The target is the bacterial phosphate regulon transcriptional regulatory protein PhoB.

Target sequence: MAPASTPQPAARVLVVEDERALAGMVAAYLTKAGYETTVVHTGPDALSAVREHTPDVVVLDLGLPGLDGIEVCRQIRTFSDCYILVVTARTDEVDRLIGLSVGADDYLTKPFSVRELVARVQAVLRRPRTGAAARAYAHEPVWVFGDLHIDSAGLEVHLAGERVDLTPIQRDLLITLASRPRNAFSRRQLIEEVWGGGWVGDEHLVDSHIAHLRRKLGDDPETARYITTVRGVGYRMGQG

Starting nanobody binder, numbered sequentially along the chain: EVQLVESGGGLVQAGGSLRLSCVASGIDLDDYAMAWYRQPPGNERDWVATIYKGSQNAADSVKGRFTVSRDNAKNTLYLQMNSLEPEDTATYYCWDIEVDIWGQGTLVTVSS

Predicted starting complex, target first:
């Protein structure tokens, strides 16, 4: 049982779900977990709510009326780095989410346990201090890989002097790789370091986030300046 | 056996107020997360508010107008509804999320 005794502002969770009974069930469990919870039922309302409430986590059902849920996710990413947990009933939507790299951090397929959904939200919000990313932050080091400068203390990444805006997952992936630049991390190792050891799902989610990260860094898998694919193993930091 | 019984519904004019009660037996309300839902005529059940110990959340459509409270001595959960609108017309249900038990509901009708 995790201690709940440390005082801090309640984390904010936005639930986006058009099925009102399910939305309320998720909100009730999040309330029990101690989160400040907002519920909306449409894509446009989700976009407005993210702008107005700046949630820490968005739980996004892709089956929204009007605006495609994948497009909602994409639009959120134009202005927010919040954690996005996607909920979907359709396998083809999962494949599109992963293949299009539209900025979701995690996904959960229906049918799902509301308890598991809450556990994933809790895990993200309680991120372990003992992982590679936590150690990097504790030491506040600045790492340099060619034109890429990583300042984990300020949570800033610069490429050739210009700031690069990364999602929390992209930043943690980059910091994980950079913290041990000679180590090749398997997809499972990256999942454990960034999403947590109890995470269950398609490990190719890592590939989607790495591809998006490469794009933001102007990196190409063939040149591999910043992120190297180690065939049969996973990923490693490049030399820059 | 665990039972939840709602009461206090009725006909009220727009702008009026009403207090709903949910009496629990077989459980101690203080130990459980409790929610209010409502079902407008011809529509699905819609979440209103949840309370657990010192935490509560309410739907945006009712924030500032509806207040959840409880009386542990009476093992009763309350929903105070103010500034009622015709859109609040619904059957209101009390729900224990952990035991997964619903009450029978109480009808609230808000006239123009």
């Amino acid at each position: 049982m995790a201690p709940a005794s440390t005082p801090q502002p309640a984390a904010r969770v936005l639930v986006v779900e058009d099925e009102r009974a399910l939305a309320g069930m998720v909100a009730a469990y999040l309330t029990k977990a101690g989160y400040e919870t907002t519920v909306v039922h449409t894509g446009p309302d989700a976009l407005s709510a993210v702008r107005e409430h700046t949630p820490d986590v968005v739980v996004l059902d892709l089956g929204l009326p009007g605006l495609d849920g994948i497009e909602v996710c994409r639009q959120i990413r134009t202005f927010s780095d919040c954690y996005i947990l996607v909920v979907t009933a359709r396998t083809d939507e999962v494949d599109r989410l992963i293949g299009l790299s539209v900025g979701a951090d995690d996904y959960l397929t229906k049918p799902f346990s509301v308890r598991e959904l809450v556990a994933r939200v809790q895990a993200v919000l309680r991120r372990p201090r003992t992982g590679a990313a936590a150690r990097a932050y504790a030491h506040e080091p600045v790492w340099v890989f060619g034109d890429l400068h990583i300042d984990s203390a300020g949570l800033e990444v610069h490429l050739a002097g210009e700031r690069v805006d990364l999602t929390p997952i992209q930043r943690d992936l980059l910091i994980t790789l950079a913290s041990r630049p000679r180590n090749a991390f398997s997809r499972r190792q990256l999942i454990e370091e960034v999403w947590g050891g109890g995470w269950v799902g398609d490990e190719h989610l890592v590939d989607s986030h790495i591809a998006h990260l490469r794009r933001k860094l102007g990196d190409d898998p063939e040149t591999a300046r910043y992120i190297t694919t180690v065939r049969g193993v996973g990923y490693r930091m490049g030399q820059g | 056996e665990v039972q939840l019984v709602e009461s206090g519904g009725g006909l009220v004019q727009a702008g009026g107020s009403l207090r709903l009660s949910c009496v629990a037996s077989g459980i101690d309300l203080d130990d459980y997360a409790m929610a209010w839902y409502r079902q407008p005529p011809g529509n699905e059940r819609d979440w209103v508010a949840t309370i657990y110990k010192g935490s509560q959340n309410a739907a945006d459509s009712v924030k500032g107008r509806f207040t959840v409270s409880r009386d542990n001595a009476k093992n009763t959960l309350y929903l105070q509804m103010n500034s009622l609108e015709p859109e609040d017309t619904a059957t209101y249900y009390c729900w224990d999320i952990e035991v997964d038990i619903w009450g029978q509901g109480t009808l609230v009708t808000v006239s123009s």

All structures and binding effects here are computed rather than measured, and could be mistaken.

## Variant 1

Problem: What's the predicted binding verdict on the binder edits Thr50→Ile, Tyr52→Leu and Ser55→Glu?

Solution: Unfavorable: much weaker binding. In the parent sequence's CDR2 loop, Thr50 rests on target Ala28 and Thr31, Tyr52 lies against target Lys32, and Ser55 grazes the surface. The variant has no reliable placement, so the cause is unclear.

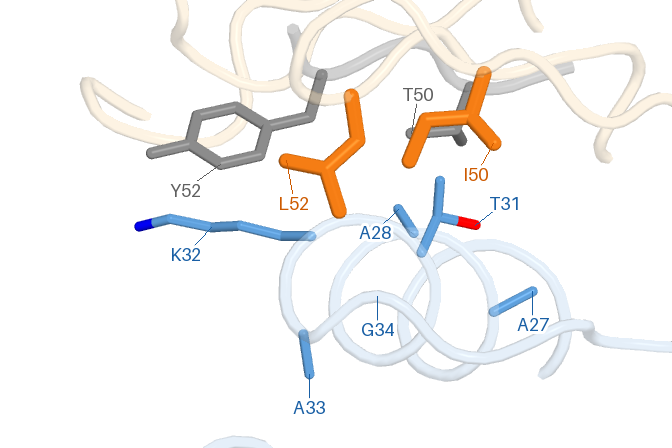
Thr50→Ile and Tyr52→Leu overlaid on the parent pose near target Ala28, Thr31 and Lys32, with old side chains gray, new ones orange and target residues blue. Throughout, dashed lines are the polar contacts of just the one model drawn; the text follows the consensus of the predictions, so the two can differ.

## Variant 2

Problem: What is the expected affinity change with Thr50→Ser, Tyr52→Phe, Ser55→Ile and Ile97→Lys?

Solution: A large decrease, with no dependable pose. Ile97, in CDR3, covers target Ala28 and Tyr29. Lysine may suit that nonpolar patch poorly, though the CDR2 edits could also be responsible.

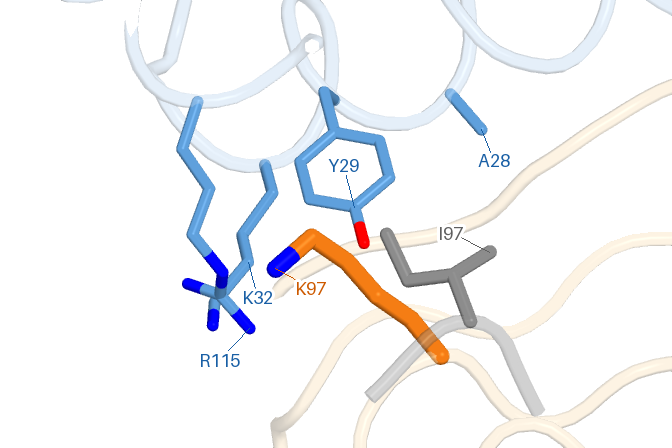
Ile97→Lys overlaid on the parent pose near target Ala28, Tyr29 and Lys32.

## Variant 3

Problem: How should Tyr52→Arg, Ser55→Glu, Asn57→Asp and Glu98→Tyr compare with the parent sequence?

Solution: The variant probably underperforms badly, and its position is uncertain. Binder Asn57 hydrogen-bonds to target Thr31 and the backbone of Tyr35 and Thr37, while binder Glu98 forms a salt bridge with target Lys32. Aspartate lacks asparagine's side-chain donor, and tyrosine lacks glutamate's charge; either loss could matter.

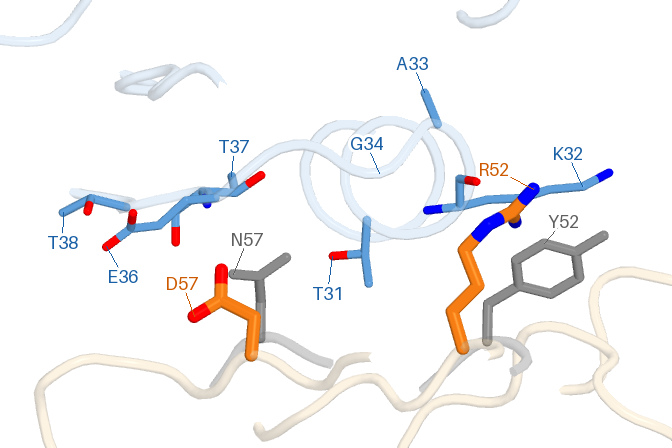
Asn57→Asp and Tyr52→Arg overlaid on the parent pose near target Thr31, Lys32 and Thr37.

## Variant 4

Problem: Which way does predicted binding move with Thr50→Trp, Tyr52→Lys and Gln56→Ser?

Solution: Sharply downward, leaving no clear pose. Tryptophan may crowd the target helix where Thr50 fits, and the new lysine may repel target Lys32. Binder Gln56 only brushes target Thr31.

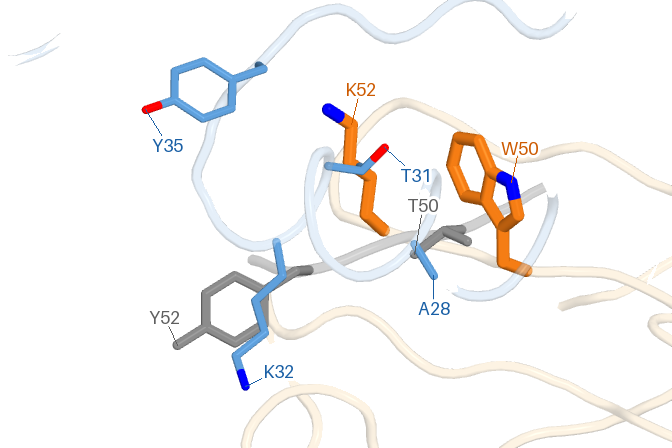
Thr50→Trp and Tyr52→Lys near target Ala28, Thr31 and Lys32.

## Variant 5

Problem: Would Ser55→Leu and Ile97→Leu hurt the binder's modelled grip?

Solution: Yes, severely, and no trustworthy pose emerges. Binder Ser55 hardly reaches target Thr31 and Gly34, and leucine keeps position 97 hydrophobic, so the parent's contacts don't explain the loss.

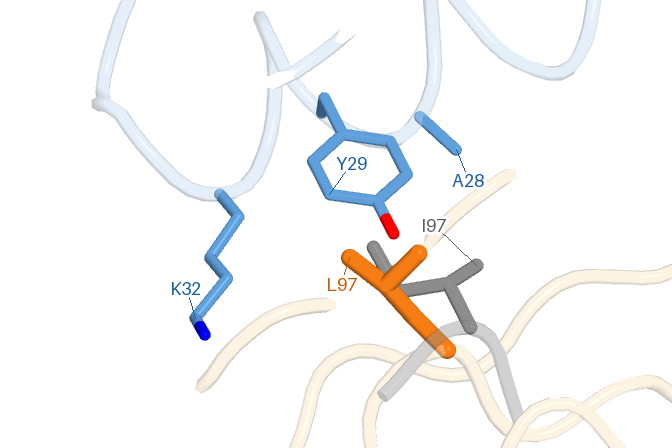
Ile97→Leu overlaid on the parent pose near target Ala28, Tyr29 and Lys32.

## Variant 6

Problem: True or false: with Gln56→His and Ile97→Pro, predicted binding falls below the parent's.

Solution: True, far below, with the pose unresolved. Proline restricts the backbone and could bend CDR3 away from target Ala28 and Tyr29, although the histidine's effect cannot be separated.

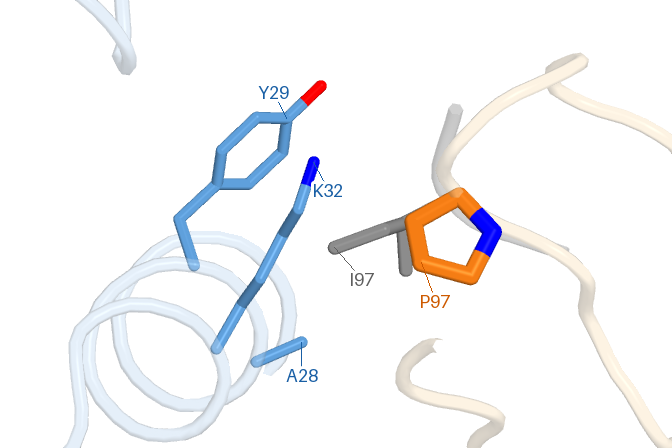
Ile97→Pro overlaid on the parent pose near target Ala28 and Tyr29.

## Variant 7

Problem: What's the computed verdict on Ala33→Val, Ser55→Val and Gln56→Asn?

Solution: Unfavorable: far weaker binding and no settled placement. Binder Ala33, in CDR1, sits against target Lys32, where a branched side chain may not fit. The other two positions make only glancing contact in the parent.

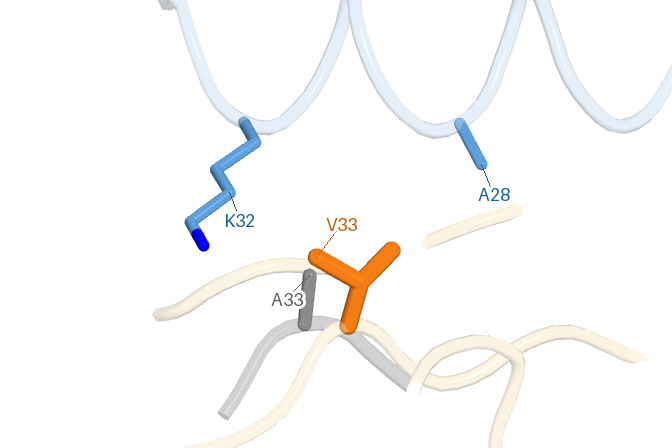
Ala33→Val near target Ala28 and Lys32.

## Variant 8

Problem: What affinity change is expected from Ser55→Gly and Glu98→Leu?

Solution: A steep decrease, without a credible pose. Leucine cannot replace the salt bridge to target Lys32, a plausible cause, though glycine may also loosen CDR2.

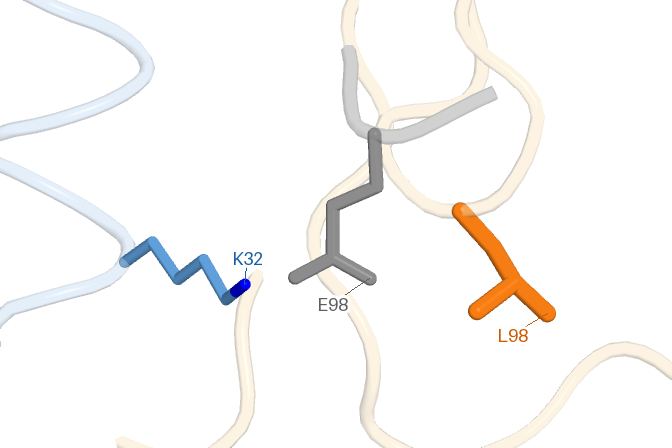
Glu98→Leu overlaid on the parent pose near target Lys32.

## Variant 9

Problem: How should Ala33→Leu, Tyr52→Phe, Asn57→Leu and Glu98→Asp fare against the parent?

Solution: The variant probably does much worse, and cannot be placed reliably. Three edits alter residues touching target Lys32, and the fourth removes binder Asn57's hydrogen-bonding amide. No single edit can be blamed.

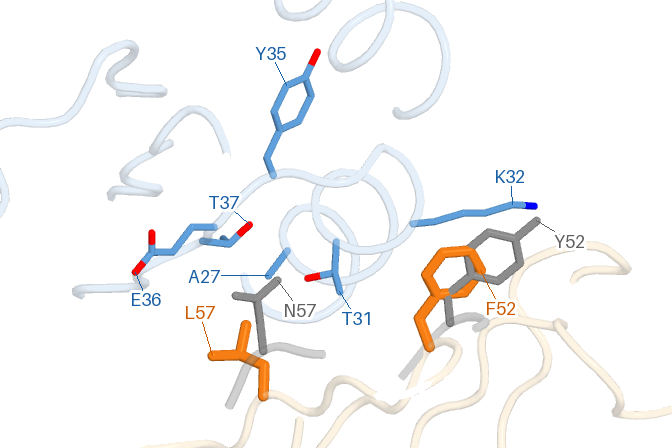
Asn57→Leu and Tyr52→Phe near target Thr31, Lys32 and Thr37.

## Variant 10

Problem: In which direction do Tyr52→His and Ser55→Leu shift predicted binding?

Solution: Upward: binding improves. His52 keeps the contact with target Lys32 and adds Thr31. Where serine only skimmed, Leu55 lies against target Thr31, Gly34 and Tyr35, although binder Glu44 loses its packing against target Arg20.

Fuller coverage of the helix end may explain the gain, but Leu55 was also in variant 5, so it is no guarantee by itself. Both edits enter the parent sequence.

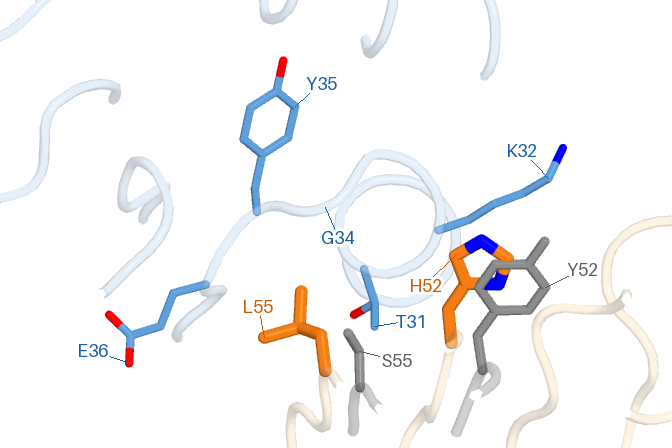
Ser55→Leu and Tyr52→His near target Thr31, Lys32, Gly34 and Tyr35.

## Variant 11

Problem: Would Ala33→Asp, Leu55→Asp and Ile97→Leu weaken the predicted grip?

Solution: Yes, greatly, and the pose becomes uncertain. Asp55 gives up leucine's nonpolar surface against target Thr31, Gly34 and Tyr35. Binder Asp33 might attract target Lys32, but could be too confined to pair well.

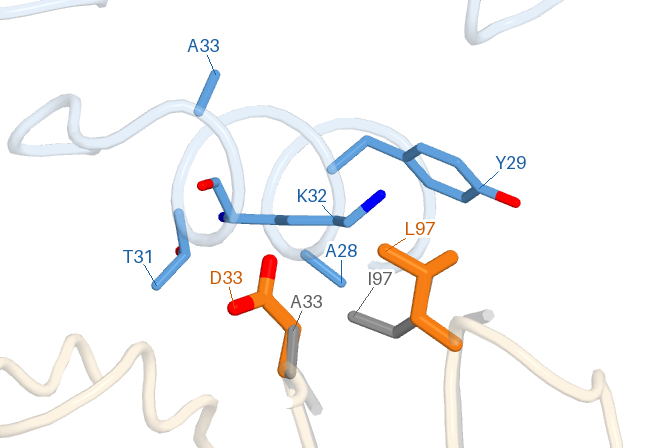
Ile97→Leu and Ala33→Asp overlaid on the parent pose near target Ala28, Tyr29 and Lys32.

## Variant 12

Problem: True or false: Leu55→Val and Asn57→Asp leave the binder with weaker predicted binding than its parent.

Solution: True, much weaker, with no firm placement. Valine has less reach than leucine. Aspartate may disrupt the hydrogen bonds to the target backbone while bringing negative charge near target Glu36.

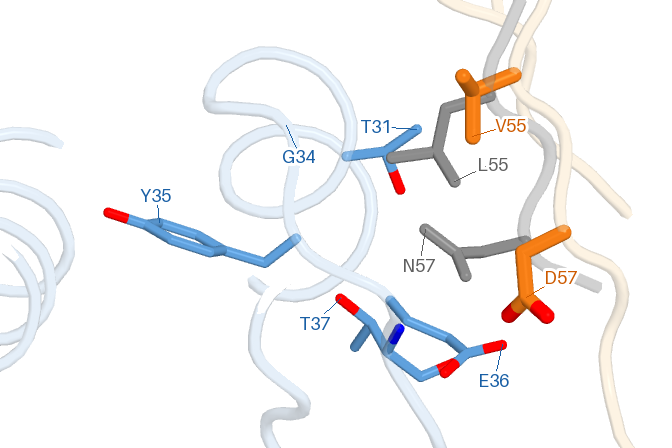
Asn57→Asp and Leu55→Val overlaid on the parent pose near target Thr31, Tyr35, Glu36 and Thr37.

## Variant 13

Problem: What's the modelled verdict on Asp30→Ser, Tyr32→Asp and Glu98→Asp?

Solution: Favorable: stronger binding. The shorter Asp98 keeps the salt bridge to target Lys32 but no longer packs against it. Binder positions 30 and 32, in CDR1, make no lasting contact before or after, so the contacts leave the gain unexplained. All three edits carry forward.

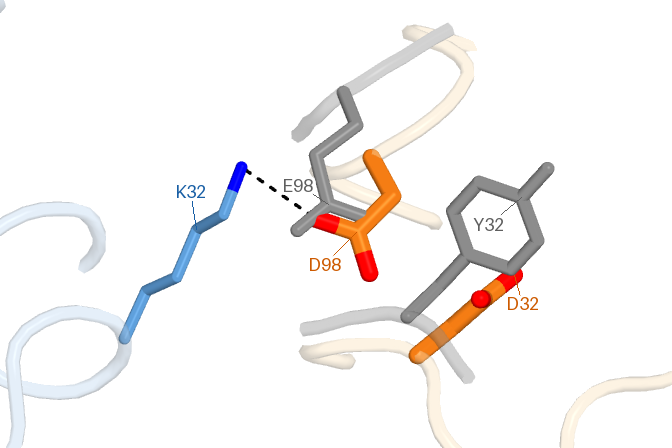
Glu98→Asp and Tyr32→Asp near target Lys32.

## Variant 14

Problem: What is the expected affinity change for Asn57→Ile and Asp98→Ala?

Solution: A large decrease, and no convincing pose. These side chains can supply neither the hydrogen bonds at the edge of the target's sheet nor the salt bridge to its Lys32, so two likely anchors go at once.

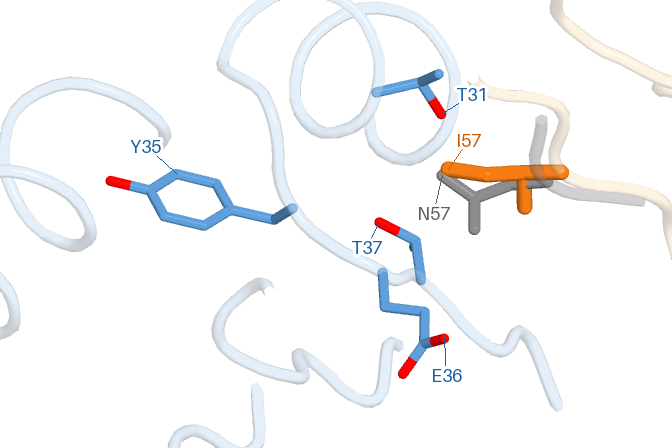
Asn57→Ile overlaid on the parent pose near target Thr31, Tyr35 and Thr37.

## Variant 15

Problem: How should Lys53→Arg, Gln56→Ala and Ile97→Leu compare with the parent sequence?

Solution: The variant probably matches it. Leu97 covers target Ala28 and Tyr29 as isoleucine does and also reaches Lys32, while binder positions 53 and 56 have no sustained contact either way. Leucine therefore seems tolerable here, but the parent stays unchanged.

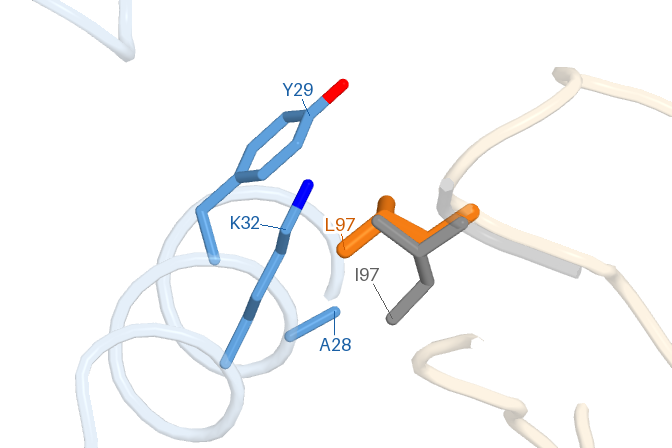
Ile97→Leu near target Ala28, Tyr29 and Lys32.

## Variant 16

Problem: Which way is binding predicted to go with Leu55→Phe and Asp98→Gly?

Solution: Steeply downward, with the placement in doubt. Glycine removes the charged partner of target Lys32, and a rigid ring may fit poorly where Leu55 meets target Gly34 and Tyr35.

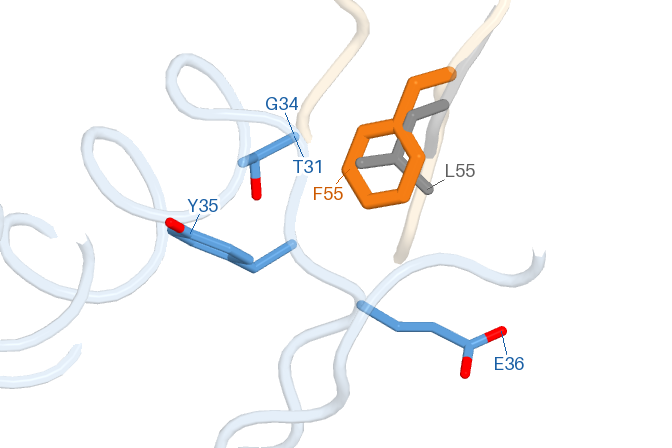
Leu55→Phe overlaid on the parent pose near target Thr31, Gly34 and Tyr35.

## Variant 17

Problem: Would Asp31→Asn, Gln56→Ala, Ala58→Tyr and Ile97→Leu hurt the computed grip?

Solution: No, they should improve it. Leu97 retains target Ala28 and Tyr29, binder Trp95 loses a contact with Tyr29, and the other edited positions have no persistent contact before or after. Ala56 and Leu97 also appear in the neutral variant 15, hinting at an indirect effect of binder Asn31 or Tyr58, but neither is tested alone. All four edits are kept.

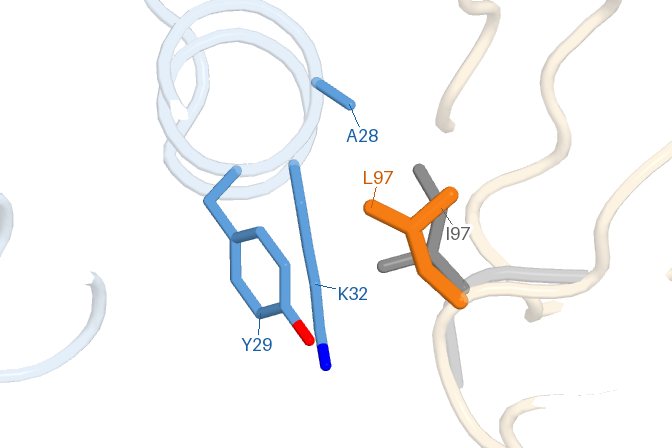
Ile97→Leu near target Ala28, Tyr29 and Lys32.

## The best design

Variant 17, which inherits the edits of variants 10 and 13, is the best overall. It is predicted to bind far better than the starting design, with moderate confidence in its interface.

Final sequence: EVQLVESGGGLVQAGGSLRLSCVASGIDLSNDAMAWYRQPPGNERDWVATIHKGLANYADSVKGRFTVSRDNAKNTLYLQMNSLEPEDTATYYCWDLDVDIWGQGTLVTVSS

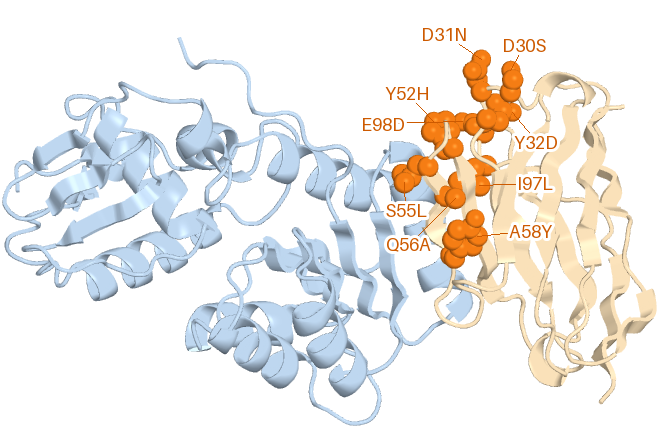
The whole final complex, with the target pale blue, the binder pale orange and side chains that differ from the start as orange spheres.

## What this target wants

The predictions favor a binder that lies along the target helix from Arg20 to Lys32 and reaches the following loop and strand. Framework residues, never edited here, hold one end: binder Asp46 pairs with target Arg20, Tyr37 hydrogen-bonds to the backbone of target Gly24 and Met25, and Trp47 covers target Gly24, Ala27 and Val39.

At the other end, the predictions favor an acid at binder position 98 for target Lys32, with small Ala33 and the ring of His52 alongside. They also favor binder Asn57 for hydrogen bonds to the target's Thr31 and strand edge, and compact Thr50 over target Ala28 and Thr31. Leucine at 55 suits the helix end when accompanied by His52, and leucine or isoleucine at 97 suits target Ala28 and Tyr29.

The predictions argue against losing the charge at 98, replacing Asn57 or Thr50, enlarging Ala33, putting a positive charge at 52, or placing lysine or proline at 97. Every variant combines edits, so these cautions are inferences. Context seems to matter too: Leu55, Leu97 and Asp98 each appear in a much poorer variant as well as in the best one.